# Designing a minibinder against Skt5p

The binder covers a largely hydrophobic stretch of helical surface on Skt5p from Rhizophagus irregularis, along with an adjoining loop that carries a histidine. It is a 63-residue minibinder that lays two helices against this surface.

Target sequence: MKRKRTVEDEKLAFEHYEKVANKGYAMGLFNCAFELYQQAANLGHIISQNNLGVMYFNGDGVNKDYGRAFELYHKAANSGYKSAQYNLGNMYEYGKGIDKDINQAIYWYEKSAKQGNQYAQDKLEKLRKNN

Starting binder: SMTREQAYKLLEILRKKARKYLEDMAKSDLNSPKGKELYGIAAGGYNIVMEIIRQVKEELAAM

The predicted pose of the binder on its target:
């Protein structure tokens, strides 16, 4: 028996199709970003080293890898990039990709805060106030 | 950090990729859902590559 398609059946099919299409779009964008940042990072572009680190930290289009995120942040942080210094401090504070070390976290947050990173300054205030 | 030679090499690579993204946008069939998706991916890639180009040009100007 052939089932008559209803308005509800068509709506459900459209919603499923739209969800699948949105997944493909997001993955396509992550693949573009990953390739571009990897190329630029390999040639020494510091901002791209940090951004590739963020992709590994979050698992954006790649499997999450805190070890690679740490290595990329560490390289960019040593080059003076304040966002990477903050991100590295965060990894030390929570023990992600490296053993937790609050003294190292404060060290990197201070370097980032000296460059005007408000997130790093807020972290330092909270850590000092509670200790 | 990036040398001047590395910056010029990177710009050459990125400009080729930017041209490829523009070509992909131009050939996408905007009358189909898949074509719209492919256009959007290429436009996103173009935006990312042009931002990196801007940053590298800024670094070169500061050298």
């Amino acid at each position: 028996m052939k089932r008559k398609r209803t308005v509800e059946d068509e709506k459900l099919a459209f919603e499923h199709y739209e969800k699948v299409a949105n997944k493909g779009y997001a993955m396509g964008l992550f693949n573009c970003a990953f390739e571009l940042y990897q190329q630029a990072a390999n040639l020494g572009h510091i901002i791209s080293q940090n951004n590739l680190g963020v992709m590994y930290f979050n698992g954006d289009g790649v499997n999450k890898d805190y070890g690679r995120a740490f290595e990329l942040y560490h390289k960019a942080a040593n080059s003076g990039y304040k966002s990477a210094q903050y991100n590295l401090g965060n990894m030390y504070e929570y023990g992600k990709g490296i053993d937790k070390d609050i003294n190292q976290a404060i060290y990197w947050y201070e370097k980032s805060a000296k460059q005007g990173n408000q997130y790093a300054q807020d972290k330092l205030e909270k850590l000092r106030k509670n200790n | 950090s990036m040398t001047r030679e590395q910056a010029y090499k990177l710009l050459e690579i990125l400009r080729k990729k930017a041209r490829k993204y523009l070509e992909d946008m131009a050939k996408s069939d905007l009358n189909s859902p898949k074509g719209k998706e492919l256009y959007g991916i290429a436009a996103g890639g173009y935006n990312i590559v042009m931002e990196i180009i801007r940053q590298v040009k800024e670094e070169l100007a500061a050298m």

All structures and verdicts here come from prediction, with no affinity ever measured. Each round mutates the parent sequence, meaning the best design so far, and is judged against it.

## The edges of the site

Round 1 makes E37V in binder helix 2, where the glutamate only grazes target G24 and Y25. When this is modeled, the complex is stabilized, and V37 is carried forward. The valine rests against target Y25, whose aromatic ring probably suits a nonpolar neighbor better than a carboxylate.

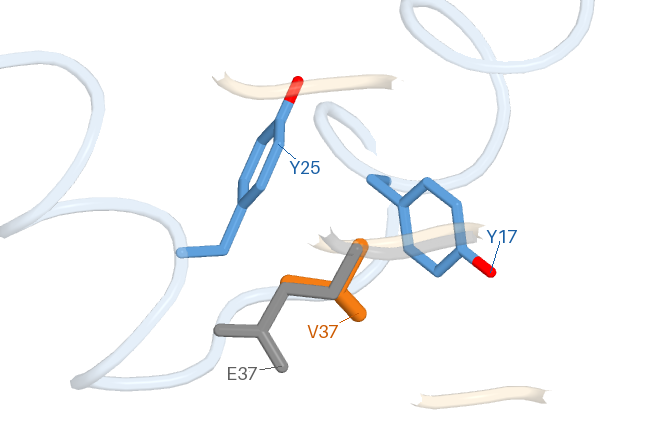
E37V near target Y17 and Y25, with the old binder laid onto the new pose, the old side chain gray, the new one orange and target residues blue. Dashes in these pictures mark polar contacts in a single prediction; the description keeps to bonds found in a majority of the models.

Round 2 makes S1M at the binder's N-terminus, which brushes target G44 and I46. The predicted binding is neither tighter nor looser, so the serine stays. Methionine only skims target G44, apparently burying too little to matter.

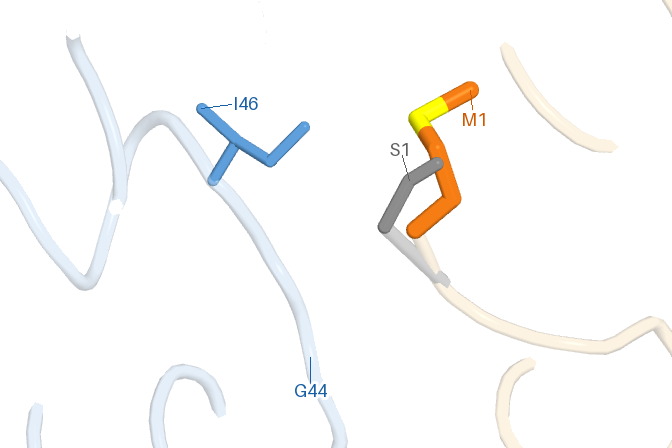
S1M beside target G44 and I46.

## Along the target's helical face

Round 3 pairs K17R with I41M. Binder K17, in helix 1, forms a salt bridge with target E35 and touches L36, while binder I41, in helix 2, covers target Y25 and G28. The computed call is greatly weakened binding, and the pair is dropped. Both new residues keep those contacts, and hydrogen bonds appear from binder R17 to target Q39 and from binder Q55 to target H45. The contacts do not explain the loss.

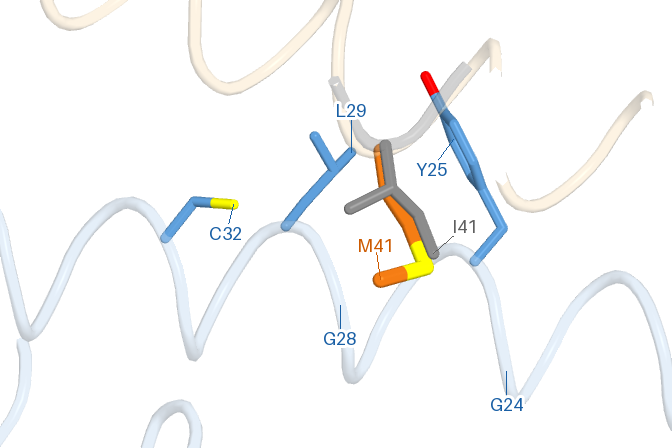
I41M with target G24, Y25, G28, L29 and C32.

Round 4 makes V49A in helix 2, where the valine leans on target L36. This is predicted to benefit binding, and A49 joins the parent sequence. Alanine still reaches the same leucine, so the smaller side chain may simply let the helix sit more comfortably.

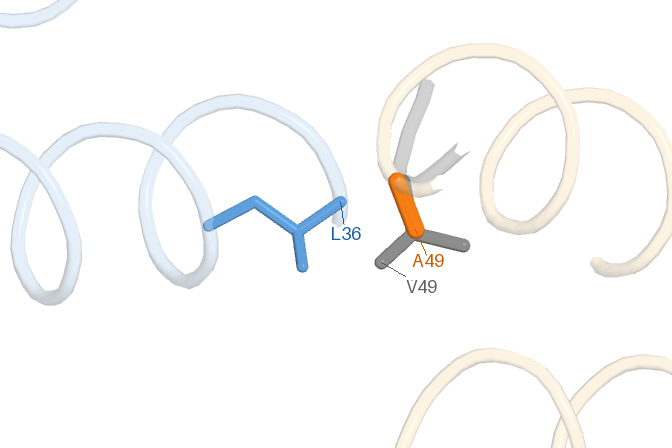
V49A next to target L36.

Round 5 makes Q6I in helix 1, where the glutamine lightly touches target L43. It is likely a wash and is not kept. Isoleucine settles against target L43 and binder I13 picks up target Q39, but binder K9 loses its contact with L43, so the changes may cancel.

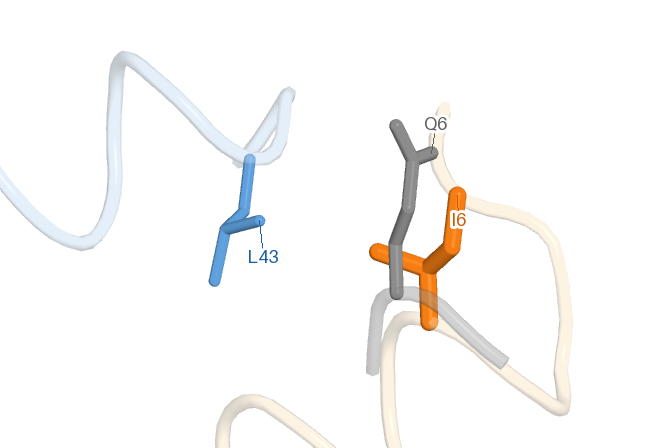
Q6I next to target L43.

Round 6 combines I41Y, at the position covering target Y25 and G28, with A49L, at the one facing target L36. The modeled complex is severely destabilized, and both are discarded. No reliable binding arrangement emerges. Both side chains grow, so crowding is plausible, though either could be responsible.

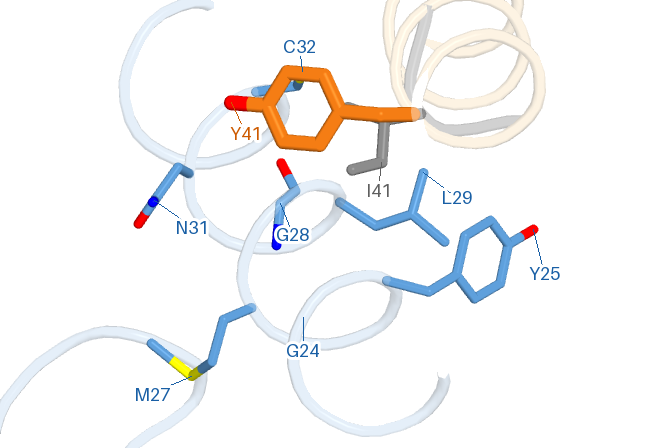
I41Y laid onto the earlier design's pose, among target G24, Y25, M27, G28, L29, N31 and C32.

Round 7 makes V37L, changing the binder valine that rests on target Y25. It likely binds about as tightly as the parent sequence, which keeps its valine. Leucine meets the same tyrosine, suggesting that nonpolar character matters more here than exact shape.

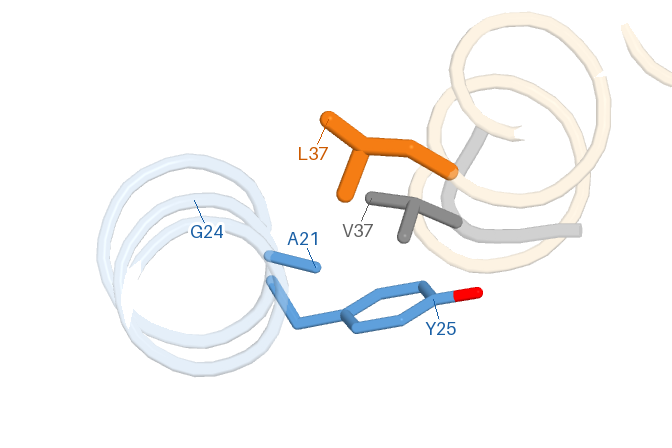
V37L near target A21, G24 and Y25.

## Helix 1 and the core contacts

Round 8 makes L10F in helix 1, where the leucine nestles among target A40, L43 and H45. Predicted binding is much weaker, so L10 stays. The variant cannot be placed on the target with confidence, perhaps because a rigid ring is too bulky for this recess.

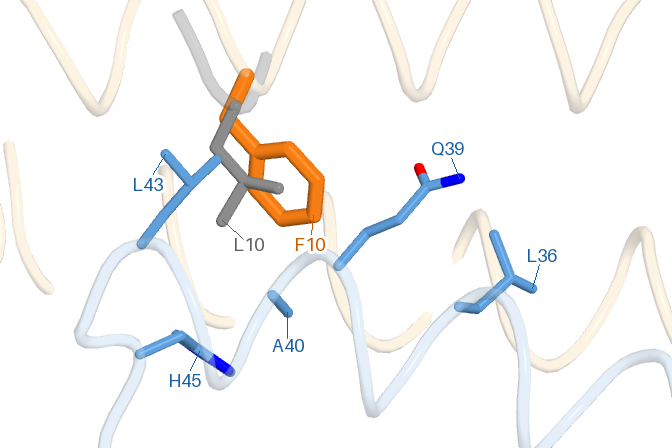
L10F among target L36, Q39, A40, L43 and H45.

Round 9 makes Y21Q, replacing the helix 1 tyrosine that lies against target C32. This is predicted to be highly detrimental and is rejected. Glutamine hardly reaches the cysteine, and it likely cannot replace the broad nonpolar face of the ring.

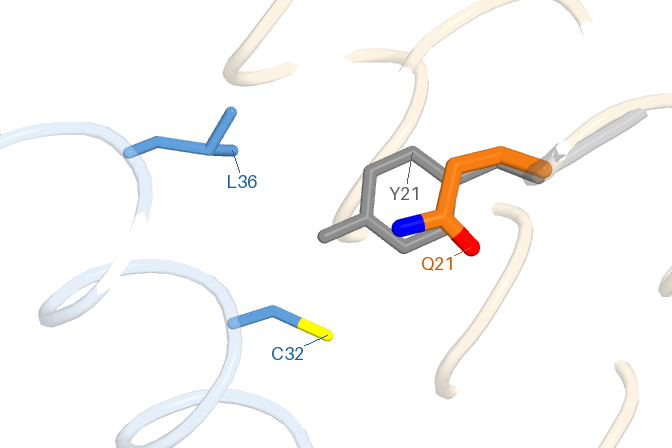
Y21Q near target C32 and L36.

Round 10 pairs K34L with I52V, both in helix 2. Binder K34 has no consistent partner, whereas binder I52 spans target L36 and Y37. The pair is likely a major setback and is not kept. Leucine finds no partner either, and valine holds target Y37 but loses L36, while binder K17 gains a side-chain contact with target E35. The lost leucine contact is a reasonable suspect, but I52V is not tested alone.

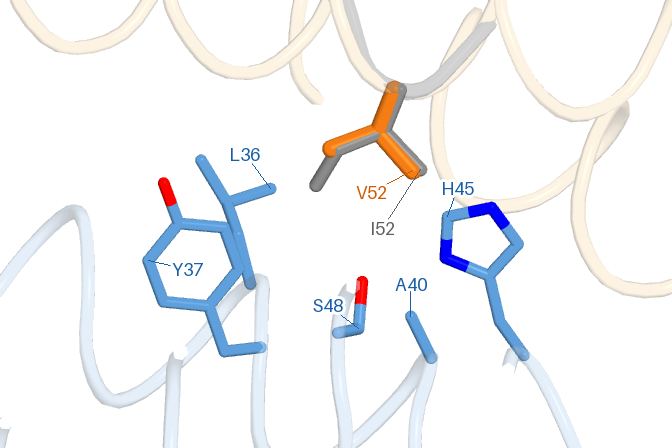
I52V with target L36, Y37, A40, H45 and S48.

Round 11 makes Y21N, returning to the binder tyrosine on target C32. In the model the complex is strongly destabilized, and the tyrosine stays. Asparagine makes no lasting contact with the target. As with glutamine, a smaller polar amide seems unable to cover this patch.

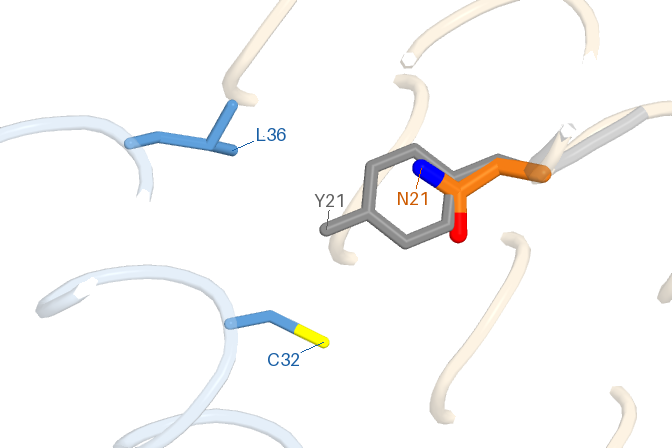
Y21N near target C32 and L36.

## The histidine loop and the length of helix 2

Round 12 makes V56Q in helix 2, where the valine only brushes target H45 in the parent sequence. It likely gives a far looser binder and is dropped. The prediction yields no trustworthy pose. So light a contact hardly explains that, though a longer polar side chain may fit poorly beside the loop.

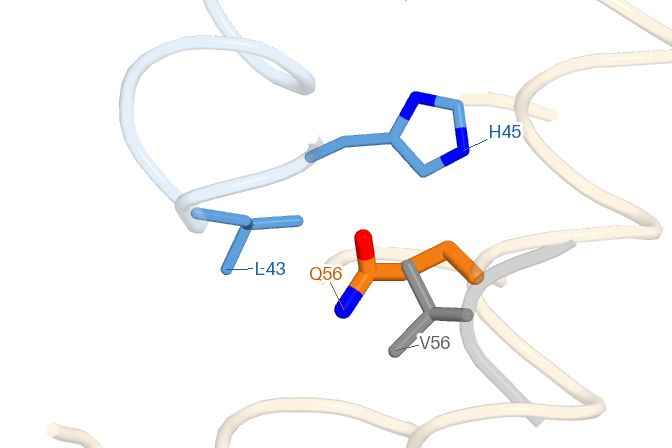
V56Q beside target L43 and H45.

Round 13 combines G45D and E59K in helix 2. Binder G45 just skims target C32 and L36, and binder E59 hydrogen-bonds to target H45. The computed call is sharply weakened binding, so neither is kept. The binder's placement becomes uncertain. Aspartate could push a charge into a tight nonpolar spot, and lysine cannot accept a hydrogen bond as glutamate can, but these effects cannot be separated.

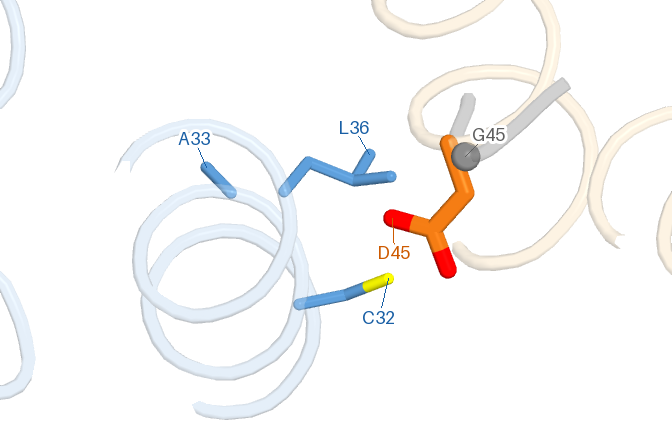
G45D facing target C32, A33 and L36.

Round 14 makes K34N, at the helix 2 lysine with no regular target partner. This is predicted to be neutral, and K34 remains. Asparagine only grazes target Y17, consistent with a position on the fringe of the interface.

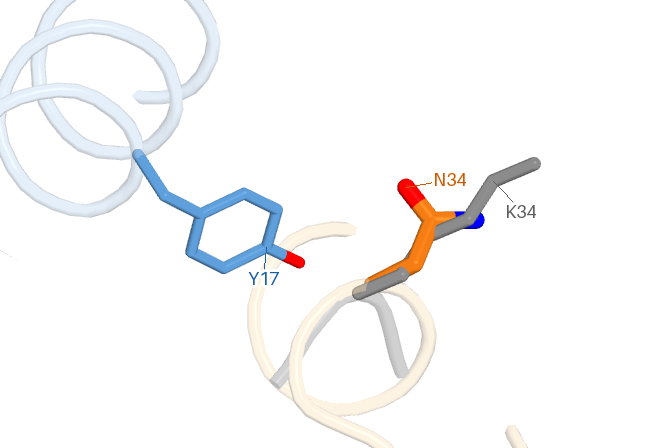
K34N near target Y17.

Round 15 pairs L10V with Q55H. Binder L10 sits among target A40, L43 and H45, and binder Q55, in helix 2, lies against target H45 and I47. Together they are likely a large setback, and both are rejected. Valine no longer reaches target H45, while the new histidine keeps the glutamine's contacts and adds a hydrogen bond to H45. An underfilled recess at binder position 10 could be the cause, though Q55H may contribute.

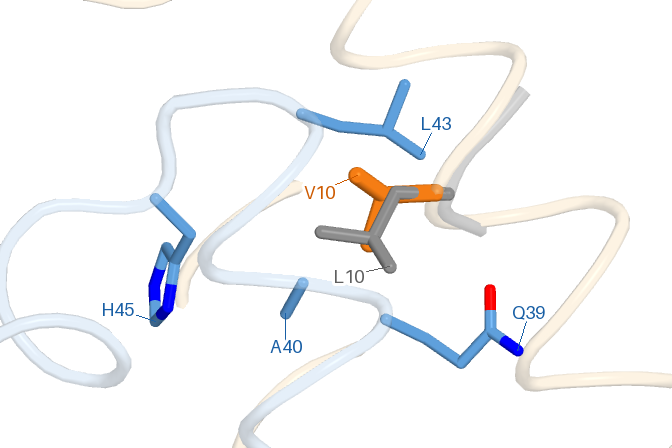
L10V with target Q39, A40, L43 and H45.

Round 16 makes G40A and G45A in helix 2. Binder G40 lightly touches target Y25 and L29, and binder G45 does the same at target C32 and L36. Modeling both gives a more stable complex, and the pair enters the parent sequence. Binder A40 now meets target Y25 and binder A45 meets target C32, while binder Y21 shifts from target C32 to L36. The methyl groups probably fill small gaps, and alanine favors a helix more than glycine does, but the credit belongs to the pair.

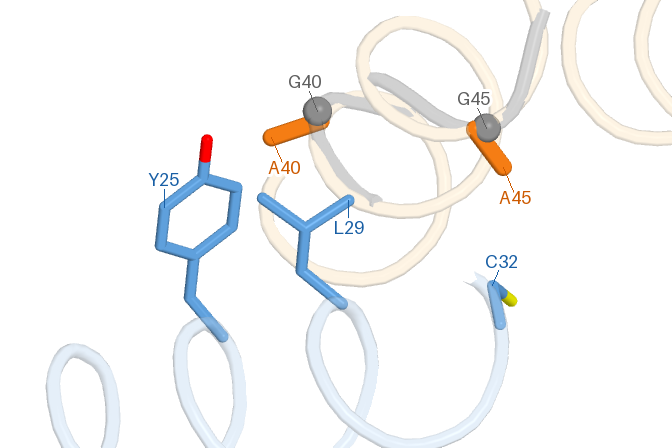
G45A and G40A with target Y25, L29 and C32.

Round 17 combines I48F and V56A in helix 2. Binder I48 fits among target A33, L36 and Y37, and binder V56 now rests on target H45. The pair likely makes a much looser binder and is dropped. No dependable pose is found. Phenylalanine may overfill its site, or alanine may leave the histidine poorly covered.

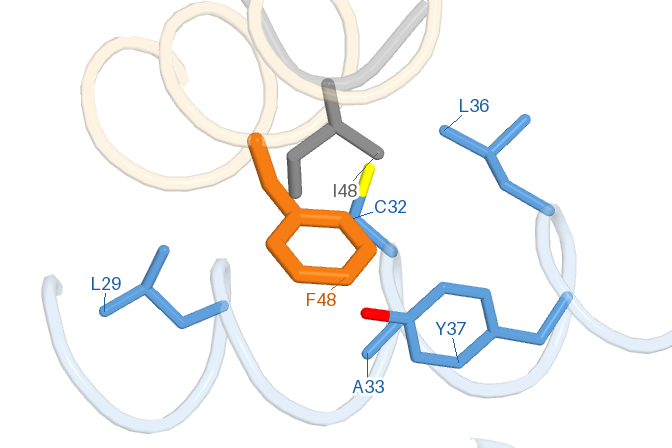
I48F among target L29, C32, A33, L36 and Y37.

## The whole interface

The best design is the one from round 16, carrying E37V, G40A, G45A and V49A. It is predicted to bind far better than the starting binder, and its interface is modeled with confidence.

Final binder: SMTREQAYKLLEILRKKARKYLEDMAKSDLNSPKGKVLYAIAAGAYNIAMEIIRQVKEELAAM

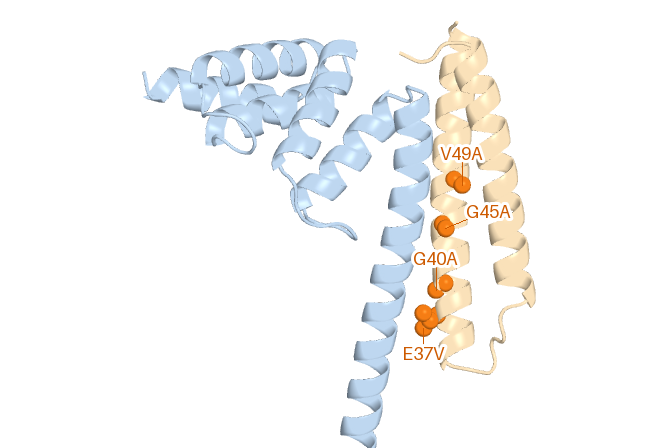
The final complex, with the target pale blue, the binder pale orange and side chains that differ from the start as orange spheres.

The predictions favor a closely fitted nonpolar face on helix 2. Target Y25 is best covered by binder valine or leucine at 37, alongside A40 and I41. Opposite target C32 and L36, the favored design has small alanines at binder 45 and 49, while binder I48 and I52 span target L36 and Y37. On helix 1, the predictions favor leucine at 10 for the recess by target A40, L43 and H45, and tyrosine at 21. Around target H45, the best design keeps binder Q55, V56 and the hydrogen bond from E59. Binder positions 1, 6 and 34 look more forgiving.

The clearest things to avoid, by these predictions, are phenylalanine at binder 10, amides at 21 and glutamine at 56. Extra bulk at binder 41, 48 or 49, charge at 45 and shortening at 10 or 52 are also suspect, though each appears only in a paired mutation. An added hydrogen bond is no guarantee of a better prediction on this surface, where snug nonpolar fit seems to count for more.